# Side-chain swaps in a minibinder against a *Clostridioides difficile* amidase

The target was N-acetylmuramoyl-L-alanine amidase from *Clostridioides difficile*.

Target sequence: MTSKVMSSIASSLSKHNTTPTEPGNSGGKTVMIDPGHGGSDTGTTGKPLGGIREKDYTLNTSLATTEYLRSKGFNVIMTRDTDKTLSLGNRTALSNSLRPDLFTSIHYNASDTTGNGVEVFYKLKDKDGGTTKTVATNILNRILEKFNLKNRGAKTRTLSTDPTKDYLYVLRNNDMPAVLVECAFLDNEKDMSLLNTSNKVKEMGTQIGKGIEDSLK

Starting binder sequence: MKKKKKKKGLEFKFKNGSVRVEQYISSDSSDEEIEKGKLSVVKQLAKANKKGKLTRQQFLYATNQLLSAN

Folding the sequences together gives this model.
Amino acid sequence: MTSKVMSSIASSLSKHNTTPTEPGNSGGKTVMIDPGHGGSDTGTTGKPLGGIREKDYTLNTSLATTEYLRSKGFNVIMTRDTDKTLSLGNRTALSNSLRPDLFTSIHYNASDTTGNGVEVFYKLKDKDGGTTKTVATNILNRILEKFNLKNRGAKTRTLSTDPTKDYLYVLRNNDMPAVLVECAFLDNEKDMSLLNTSNKVKEMGTQIGKGIEDSLK
Amino acid sequence: MKKKKKKKGLEFKFKNGSVRVEQYISSDSSDEEIEKGKLSVVKQLAKANKKGKLTRQQFLYATNQLLSAN
């Protein structure tokens, strides 16, 4: 690691920390919120709303989820809270080092404008019941309560080359409960009409937060 | 794959103590290298937490500050 990198980190900590009081939530659960993509990885781009980038929607949705969960006493760590490039490996190495009670990745979907709706992926090991299936179901139900989106379900997805393994990297490579939310199809006009203001994006993030709260209380 | 060996430490100060981490010196500062550097510091803080040098709350706080840094 470069000395410039370490100086930037040290400078940021000095800016925020002059002998801080410890954070106040000693008994709360820890959640890691992972906004998909970022930086040089725009994610999906779509024509709705005059051209939008997945990385911006995942960040804004995740910020709202984080705000909600912190207001409820959870310890929340975001993999990014600004527009930054992060590899999948870096995301899971961070979570495996921190050992949160739950890792939630937030994404938006695309399918050449033909797909629509919301789906939440959970770990294959919980297909017949278990923690990540419960979390995914609760998130899905909270989203559907407030958004008229097609219900694509809480589901698993296997690698085509190995049906015993989760397809999604962050589900396969995280050592703790993990889910991935596909909130809506970014390239679908109807879906994105439900998310065409900052307040509606905040509501999506809040509903994800409520689903997480339902699961961890 | 360390290219250089360096011994410069950074000290993270809390109300009830401090933790020292090793840093590595390189001429490079890509976005990916910055995030790898943050990961290296998080791993060292995790080890300090396991050894009782940090509480879990201090570990989470320091990590949150670190990951929120530009």
């Amino acid at each position: 690691m470069t000395s410039k990198v370490m100086s930037s980190i040290a400078s940021s900590l000095s800016k925020h920390n002059t002998t801080p009081t410890e954070p106040g939530n000693s008994g709360g659960k820890t959640v890691m919120i992972d906004p998909g993509h970022g930086g040089s990885d725009t994610g999906t781009t779509g024509k709705p709303l005059g051209g939008i980038r997945e990385k911006d929607y995942t960040l804004n949705t995740s910020l709202a989820t984080t705000e909600y969960l912190r207001s409820k006493g959870f310890n929340v760590i975001m993999t990014r809270d600004t527009d930054k490039t992060l590899s999948l490996g870096n995301r899971t190495a961070l979570s495996n080092s921190l050992r949160p009670d739950l890792f939630t990745s937030i994404h938006y979907n695309a399918s050449d404008t033909t797909g629509n709706g919301v789906e939440v992926f959970y770990k294959l090991k919980d297909k017949d019941g278990g923690t990540t299936k419960t979390v995914a179901t609760n998130i899905l139900n909270r989203i559907l309560e407030k958004f008229n989106l097609k219900n694509r379900g809480a589901k698993t997805r296997t690698l085509s080359t190995d049906p015993t393994k989760d397809y999604l990297y962050v589900l396969r490579n995280n050592d703790m409960p993990a889910v991935l939310v596909e909130c809506a199809f970014l390239d679908n006009e109807k879906d994105m009409s439900l998310l065409n203001t900052s307040n509606k994006v905040k509501e999506m993030g809040t509903q994800i937060g409520k689903g997480i709260e339902d699961s961890l209380k | 794959m360390k290219k250089k060996k360096k011994k410069k430490g950074l000290e993270f100060k809390f109300k009830n103590g401090s933790v020292r981490v090793e840093q590595y010196i390189s001429s490079d500062s890509s976005d990916e290298e910055i995030e790898k550097g943050k990961l290296s510091v998080v791993k060292q803080l995790a080890k300090a937490n396991k050894k009782g040098k940090l509480t879990r709350q201090q570990f989470l706080y320091a990590t949150n500050q670190l990951l929120s840094a530009n």

Nothing was measured experimentally; all structures and effects on binding were predicted by computation.

## Round 1: S40F/L60M

S40F/L60M left predicted binding about the same, and the starting design remained the incumbent. In the binder's second helix, L60 had rested against target T30 and N75. Methionine, also hydrophobic but more flexible, kept only T30, and binder Q57 lost its packing with target S26. Position 40, in the first helix, made no consistent target contact as serine or phenylalanine, which probably explained why the ring added nothing.

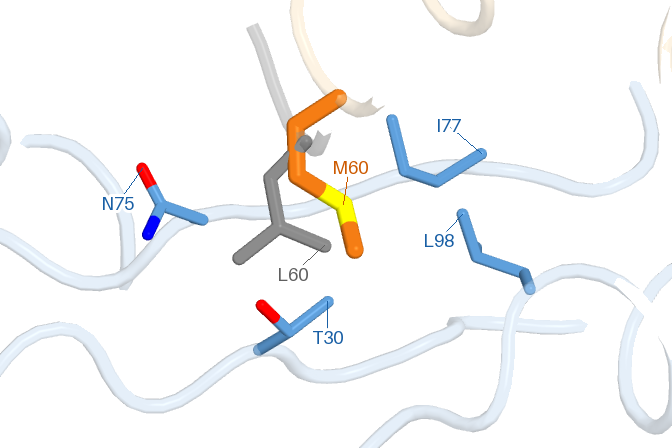
L60M, with the old side chain in gray, the new one in orange, and target T30, N75, I77 and L98 in blue. Only one of the repeated predictions is pictured each time, with dashes for its possible hydrogen bonds; the text follows the consensus of the predictions, so the two can differ.

## Round 2: R56H/Q58Y

R56H/Q58Y was predicted to weaken binding greatly and was discarded. In the incumbent's second helix, R56 hydrogen-bonded to the backbone of target L98 and R99, while Q58 packed against target E22 and hydrogen-bonded to it. The variant could not be placed reliably on the target. Histidine may have been too short to replace arginine, but the two effects were not separated.

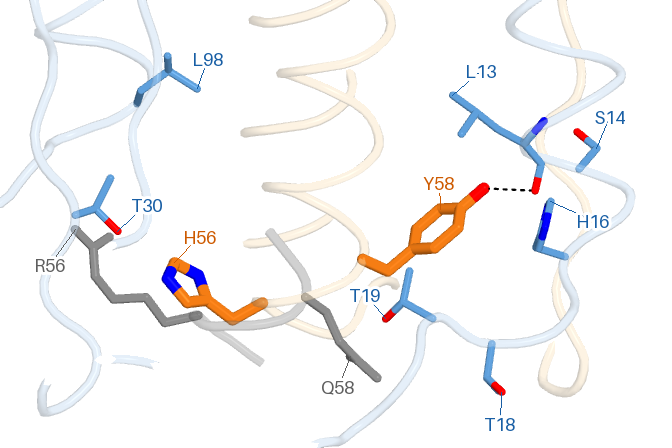
R56H and Q58Y, with target residues including L13, H16, T30 and L98.

## Round 3: K13W/N70S

With K13W/N70S, the design was about as likely to bind, by the model, so the incumbent stayed. Binder K13, in the first strand, had only grazed target N17, as the terminal N70 had grazed target K84. Neither replacement held a contact. The binder shifted, its A69 gaining a backbone hydrogen bond to target D81 and packing with T82, while binder V41 left target M6. Both edited positions appeared peripheral.

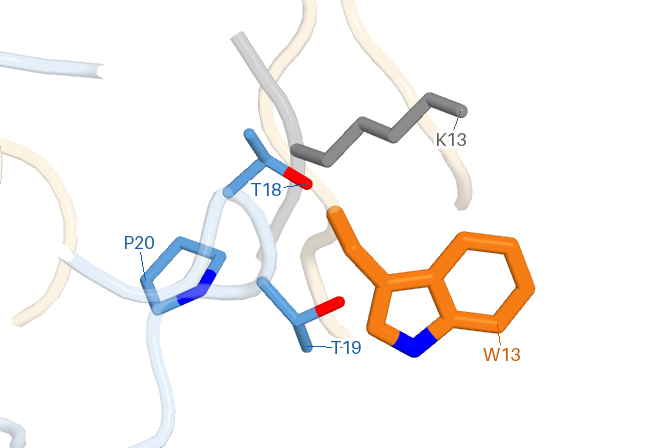
K13W, with target T18, T19 and P20.

## Round 4: D31Q/L67F

D31Q/L67F made binding far less likely, by the model, and was rejected. Binder D31, in the first helix, had no stable target partner. L67, in the second, lay against target L94 and made a backbone hydrogen bond to target K84. No dependable complex emerged for the variant. L67F was the likelier cause, since a rigid ring may not fit a space suited to leucine.

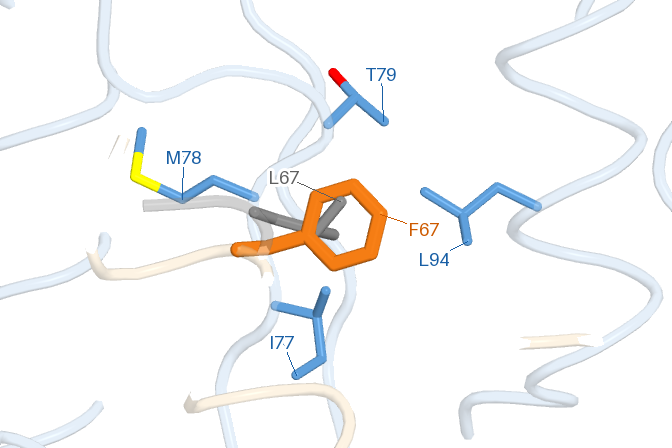
L67F, with target I77, M78, T79 and L94.

## Round 5: L10F/K43I

Predicted binding was essentially unchanged by L10F/K43I, and neither swap was kept. In the binder's first strand, F10 packed against target M6 as leucine had, suggesting that the flexible methionine could accommodate either shape. Position 43, in the first helix, merely brushed target S97 as either lysine or isoleucine, leaving the added hydrophobic surface little to engage.

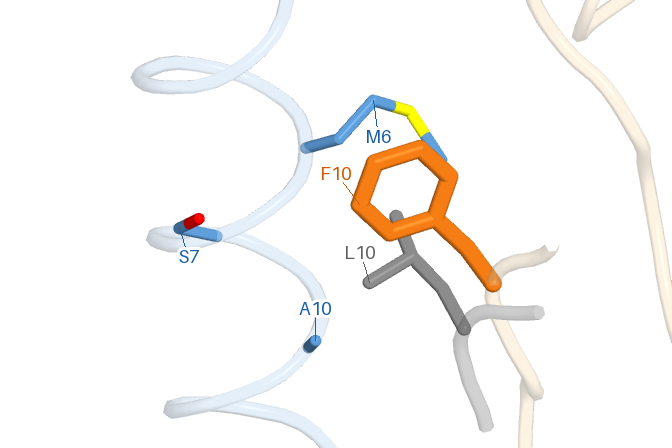
L10F, with target M6, S7 and A10.

## Round 6: L39A/K43D

L39A/K43D was predicted to weaken binding sharply, and the incumbent stood. In the binder's first helix, L39 had covered target A93 and L94, whereas K43 had scarcely reached target S97. The variant's placement was uncertain. Alanine plausibly left the hydrophobic patch uncovered, and aspartate, a poor helix former, may also have unsettled the binder's helix.

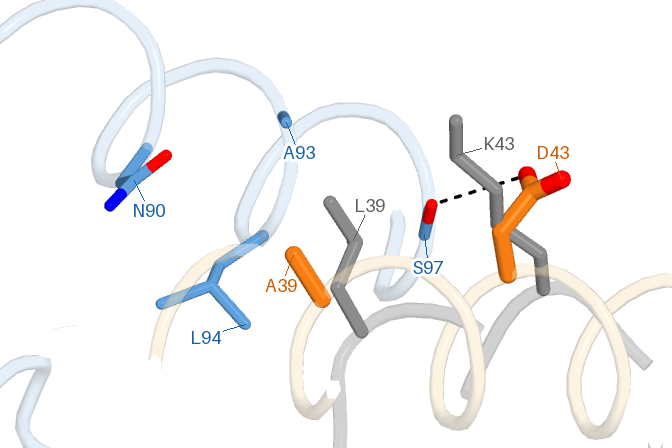
L39A and K43D, with target N90, A93, L94 and S97.

## Round 7: V42L/L67F

By the model, V42L/L67F was much less likely to bind, and it was dropped. Binder V42 and L67 had converged on target L94 from the first and second helices. Enlarging both gave no trustworthy pose, perhaps through crowding. L67F had now appeared in two large predicted losses, although never alone.

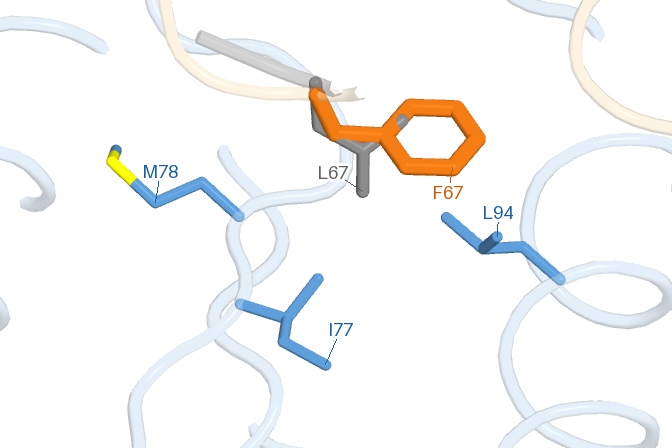
L67F, with target I77, M78 and L94.

## Round 8: L10I/K43A

L10I/K43A brought a large predicted weakening and was not retained. Binder I10 lost the contact with target M6 that leucine and phenylalanine had both made, and A43 lost the marginal one with target S97. Binder L39 also separated from target A93, and binder V41 from target M6. Isoleucine branches close to the backbone and may have lacked the necessary reach, though K43A could have contributed.

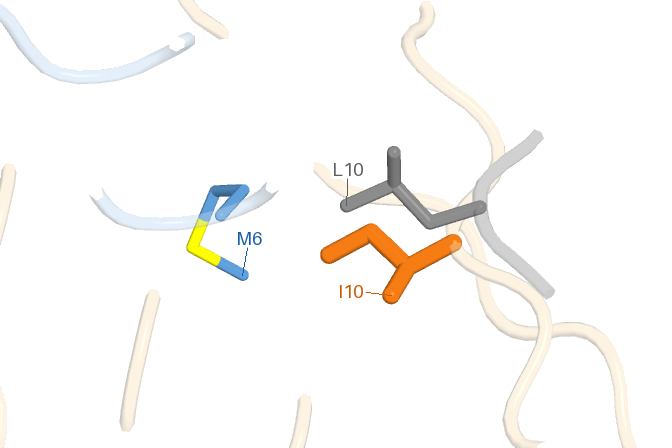
L10I and target M6, with the old binder superimposed on the new pose.

## Round 9: F12M/R56S

F12M/R56S was predicted to weaken binding severely, leaving the incumbent in place. Binder F12, in the first strand, had leaned on target L13, and binder R56 had bonded to the backbone of target L98 and R99. The model found no convincing arrangement for the variant. Serine, like histidine, lacks arginine's reach and multiple hydrogen-bond donors, which suggested a cause shared with round 2. Losing the aromatic ring may also have mattered.

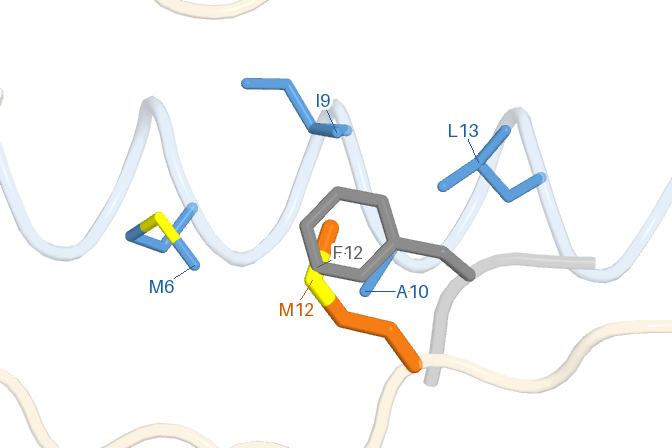
F12M, with target M6, I9, A10 and L13.

## Round 10: I25A/K36F

The I25A/K36F variant was less likely to bind, by the model, and was set aside. Shortening binder loop residue I25 removed its packing with target S3. Position 36, in the first helix, only skimmed target N90 before and after. The binder moved, parting its V41 from target M6 and its L66 from target I9, so the decline may have reflected a looser fit along the target's N-terminal helix.

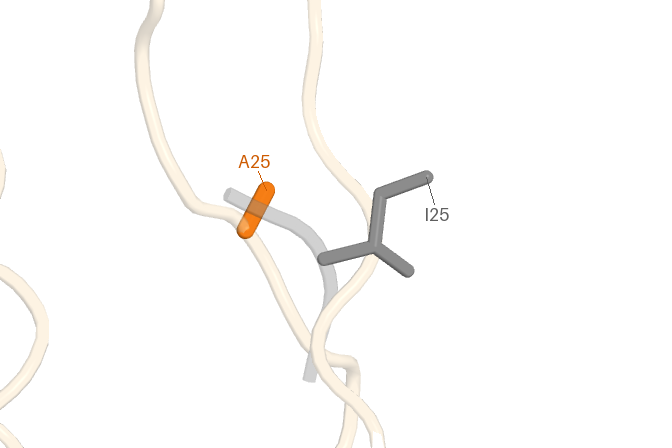
I25A, with the old binder superimposed on the new pose and no target residue near enough to draw.

## Round 11: I25T/Q65K

I25T/Q65K was predicted to strengthen binding and became the incumbent. Like alanine, binder T25 gave up target S3, indicating that this loop contact was dispensable. In the second helix, K65 lightly touched target I9, where glutamine had made no lasting contact.

The clearer gains lay elsewhere: binder K8 hydrogen-bonded to target S3, binder K15 packed against target N17, and binder D31 met target K84. The benefit therefore seemed indirect and could not be assigned to either swap.

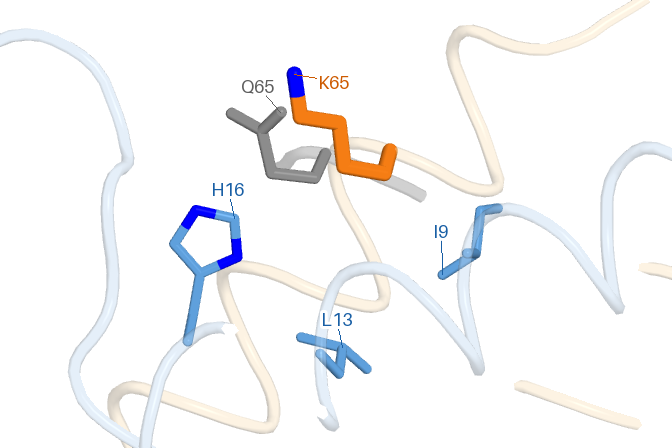
Q65K, with target I9, L13 and H16.

## Round 12: Q57Y/T63K

Against the new incumbent, Q57Y/T63K was far less likely to bind, by the model, and was rejected. In the binder's second helix, Q57 had been in slight contact with target S26, and T63 had nestled against target L98. No reliable pose was obtained. Placing a long, charged lysine against leucine was a plausible penalty, although the bulk of tyrosine could not be excluded.

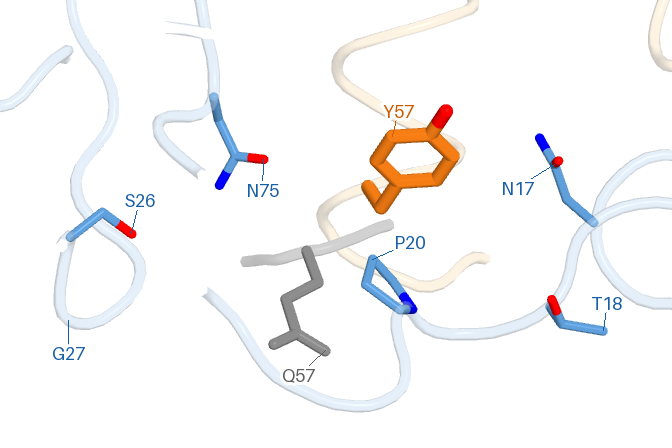
Q57Y, with target residues including P20, S26, G27 and N75.

## Round 13: V41T/Q58Y

V41T/Q58Y weakened predicted binding and was not carried forward. In the binder's first helix, T41 preserved valine's packing with target M6. Binder Q58 had bonded to the backbone of target T18 in this incumbent; tyrosine instead packed against target L13, H16, N17 and P20 and hydrogen-bonded to the H16 and N17 backbones. Binder Y61 gained a hydrogen bond to target S12, and target D81 exchanged its bond with binder S68 for one with the backbone of binder A69. These richer contacts did not explain the decline.

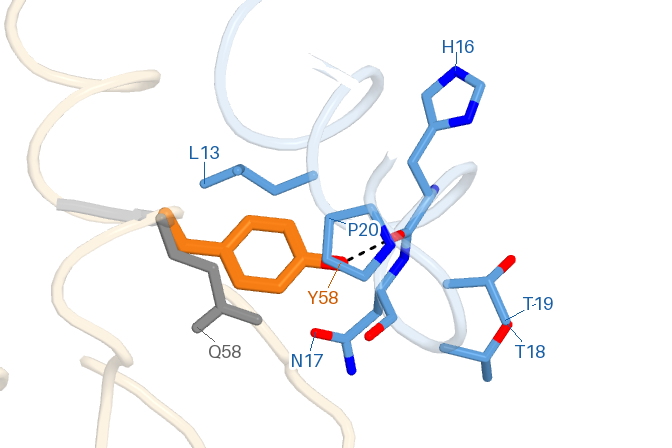
Q58Y, with target residues including L13, H16, N17 and P20.

## Round 14: V42S/R56W

Binding became much less likely with V42S/R56W, by the model, and the incumbent was kept. Binder V42 had packed against target L94, and binder R56 had still held the backbone of target L98 and R99. The variant had no well-defined placement. Serine offered little hydrophobic surface, and tryptophan probably could not reproduce arginine's bonding geometry, so either swap might have been responsible.

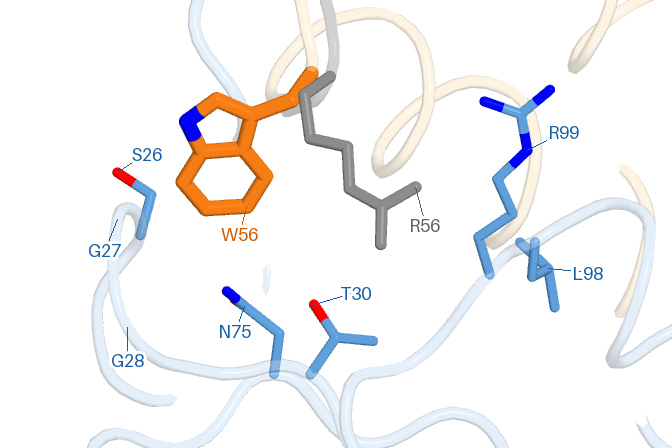
R56W, with the variant superimposed on the earlier design's pose and target residues including T30, N75, L98 and R99.

## Round 15: F14Y/S68G

F14Y/S68G was predicted to weaken binding greatly and was discarded. In the binder's first strand, position 14 moved its packing from target T18 to N17. At the end of the second helix, the hydrogen bond from S68 to target D81 dwindled to a faint contact with glycine. Binder K38 and L66 picked up target M1, binder Y61 met target S12, and L66 left target M6. The missing hydroxyl and glycine's flexibility were possible causes, but F14Y was not tested separately.

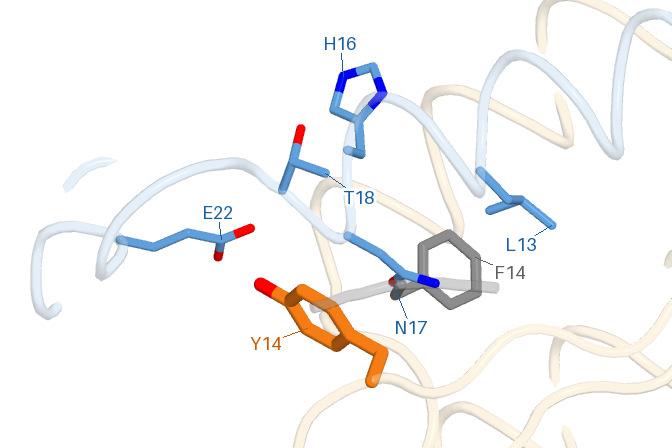
F14Y, with target L13, H16, N17, T18 and E22.

## Round 16: K13H/N64Y

K13H/N64Y was more likely to bind, by the model, and replaced the incumbent. In the binder's second helix, N64 had hydrogen-bonded to target R70 and packed against target I77. Y64 instead lay against target E22, P23 and R70, where proline and long side chains offered surfaces suited to an aromatic ring. In the first strand, binder K13 had made a backbone hydrogen bond to target S14, whereas H13 had no steady partner.

The pose shifted, bringing binder Q57 onto target G24 and binder Y61 onto target T18. Binder K8 lost its bond to target S3, and binder F12 left target A10 and L13. The contacts pointed toward the tyrosine, but neither swap was isolated.

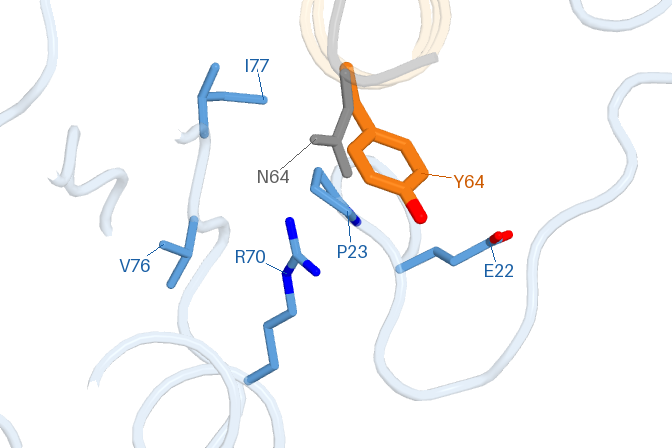
N64Y, with target E22, P23, R70, V76 and I77.

## Final design: K13H/I25T/N64Y/Q65K

The best design combined the swaps of rounds 11 and 16. It was far more likely to bind than the starting design, by the model, and its interface was predicted with confidence.

Final binder sequence: MKKKKKKKGLEFHFKNGSVRVEQYTSSDSSDEEIEKGKLSVVKQLAKANKKGKLTRQQFLYATYKLLSAN

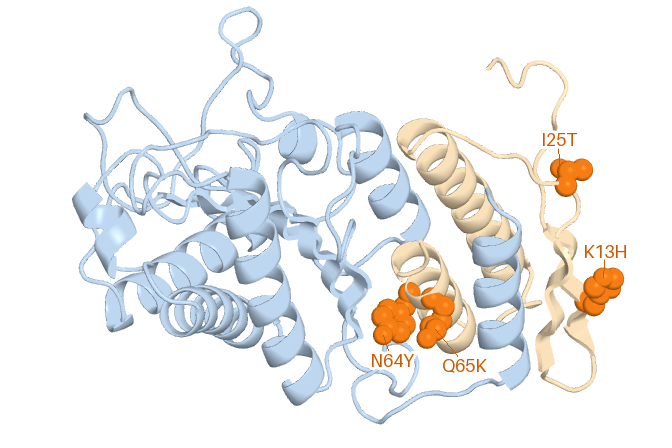
The final complex, with the target in pale blue, the binder in pale orange, and side chains that differ from the start as orange spheres.

## What the predictions favored

The predictions favored closely fitted hydrophobic side chains along the target helix bearing A93, L94 and L98. Binder L39, V42 and L67 gathered around target L94, and binder F59 covered target L98. Polar contacts bordered this patch: binder R56 bonded to the backbone of target L98 and R99, binder S68 bonded to target D81, and binder E35 formed a salt bridge with target K84.

Along the target's N-terminal helix, binder L10 met M6, binder L66 met I9, and binder V19 and A62 met L13. Leucine or phenylalanine suited position 10. Binder Y61 and Y64 supplied aromatic packing against the target loop from T18 to P23.

Because swaps came in pairs, single-position preferences remained inferences. The predictions favored keeping arginine at binder position 56, medium-sized aliphatic residues at 39, 42 and 67, tyrosine at 64 and serine at 68. They disfavored variants that replaced the arginine, put isoleucine at 10, tyrosine at 58 or lysine at 63, or shrank or enlarged the side chains around target L94.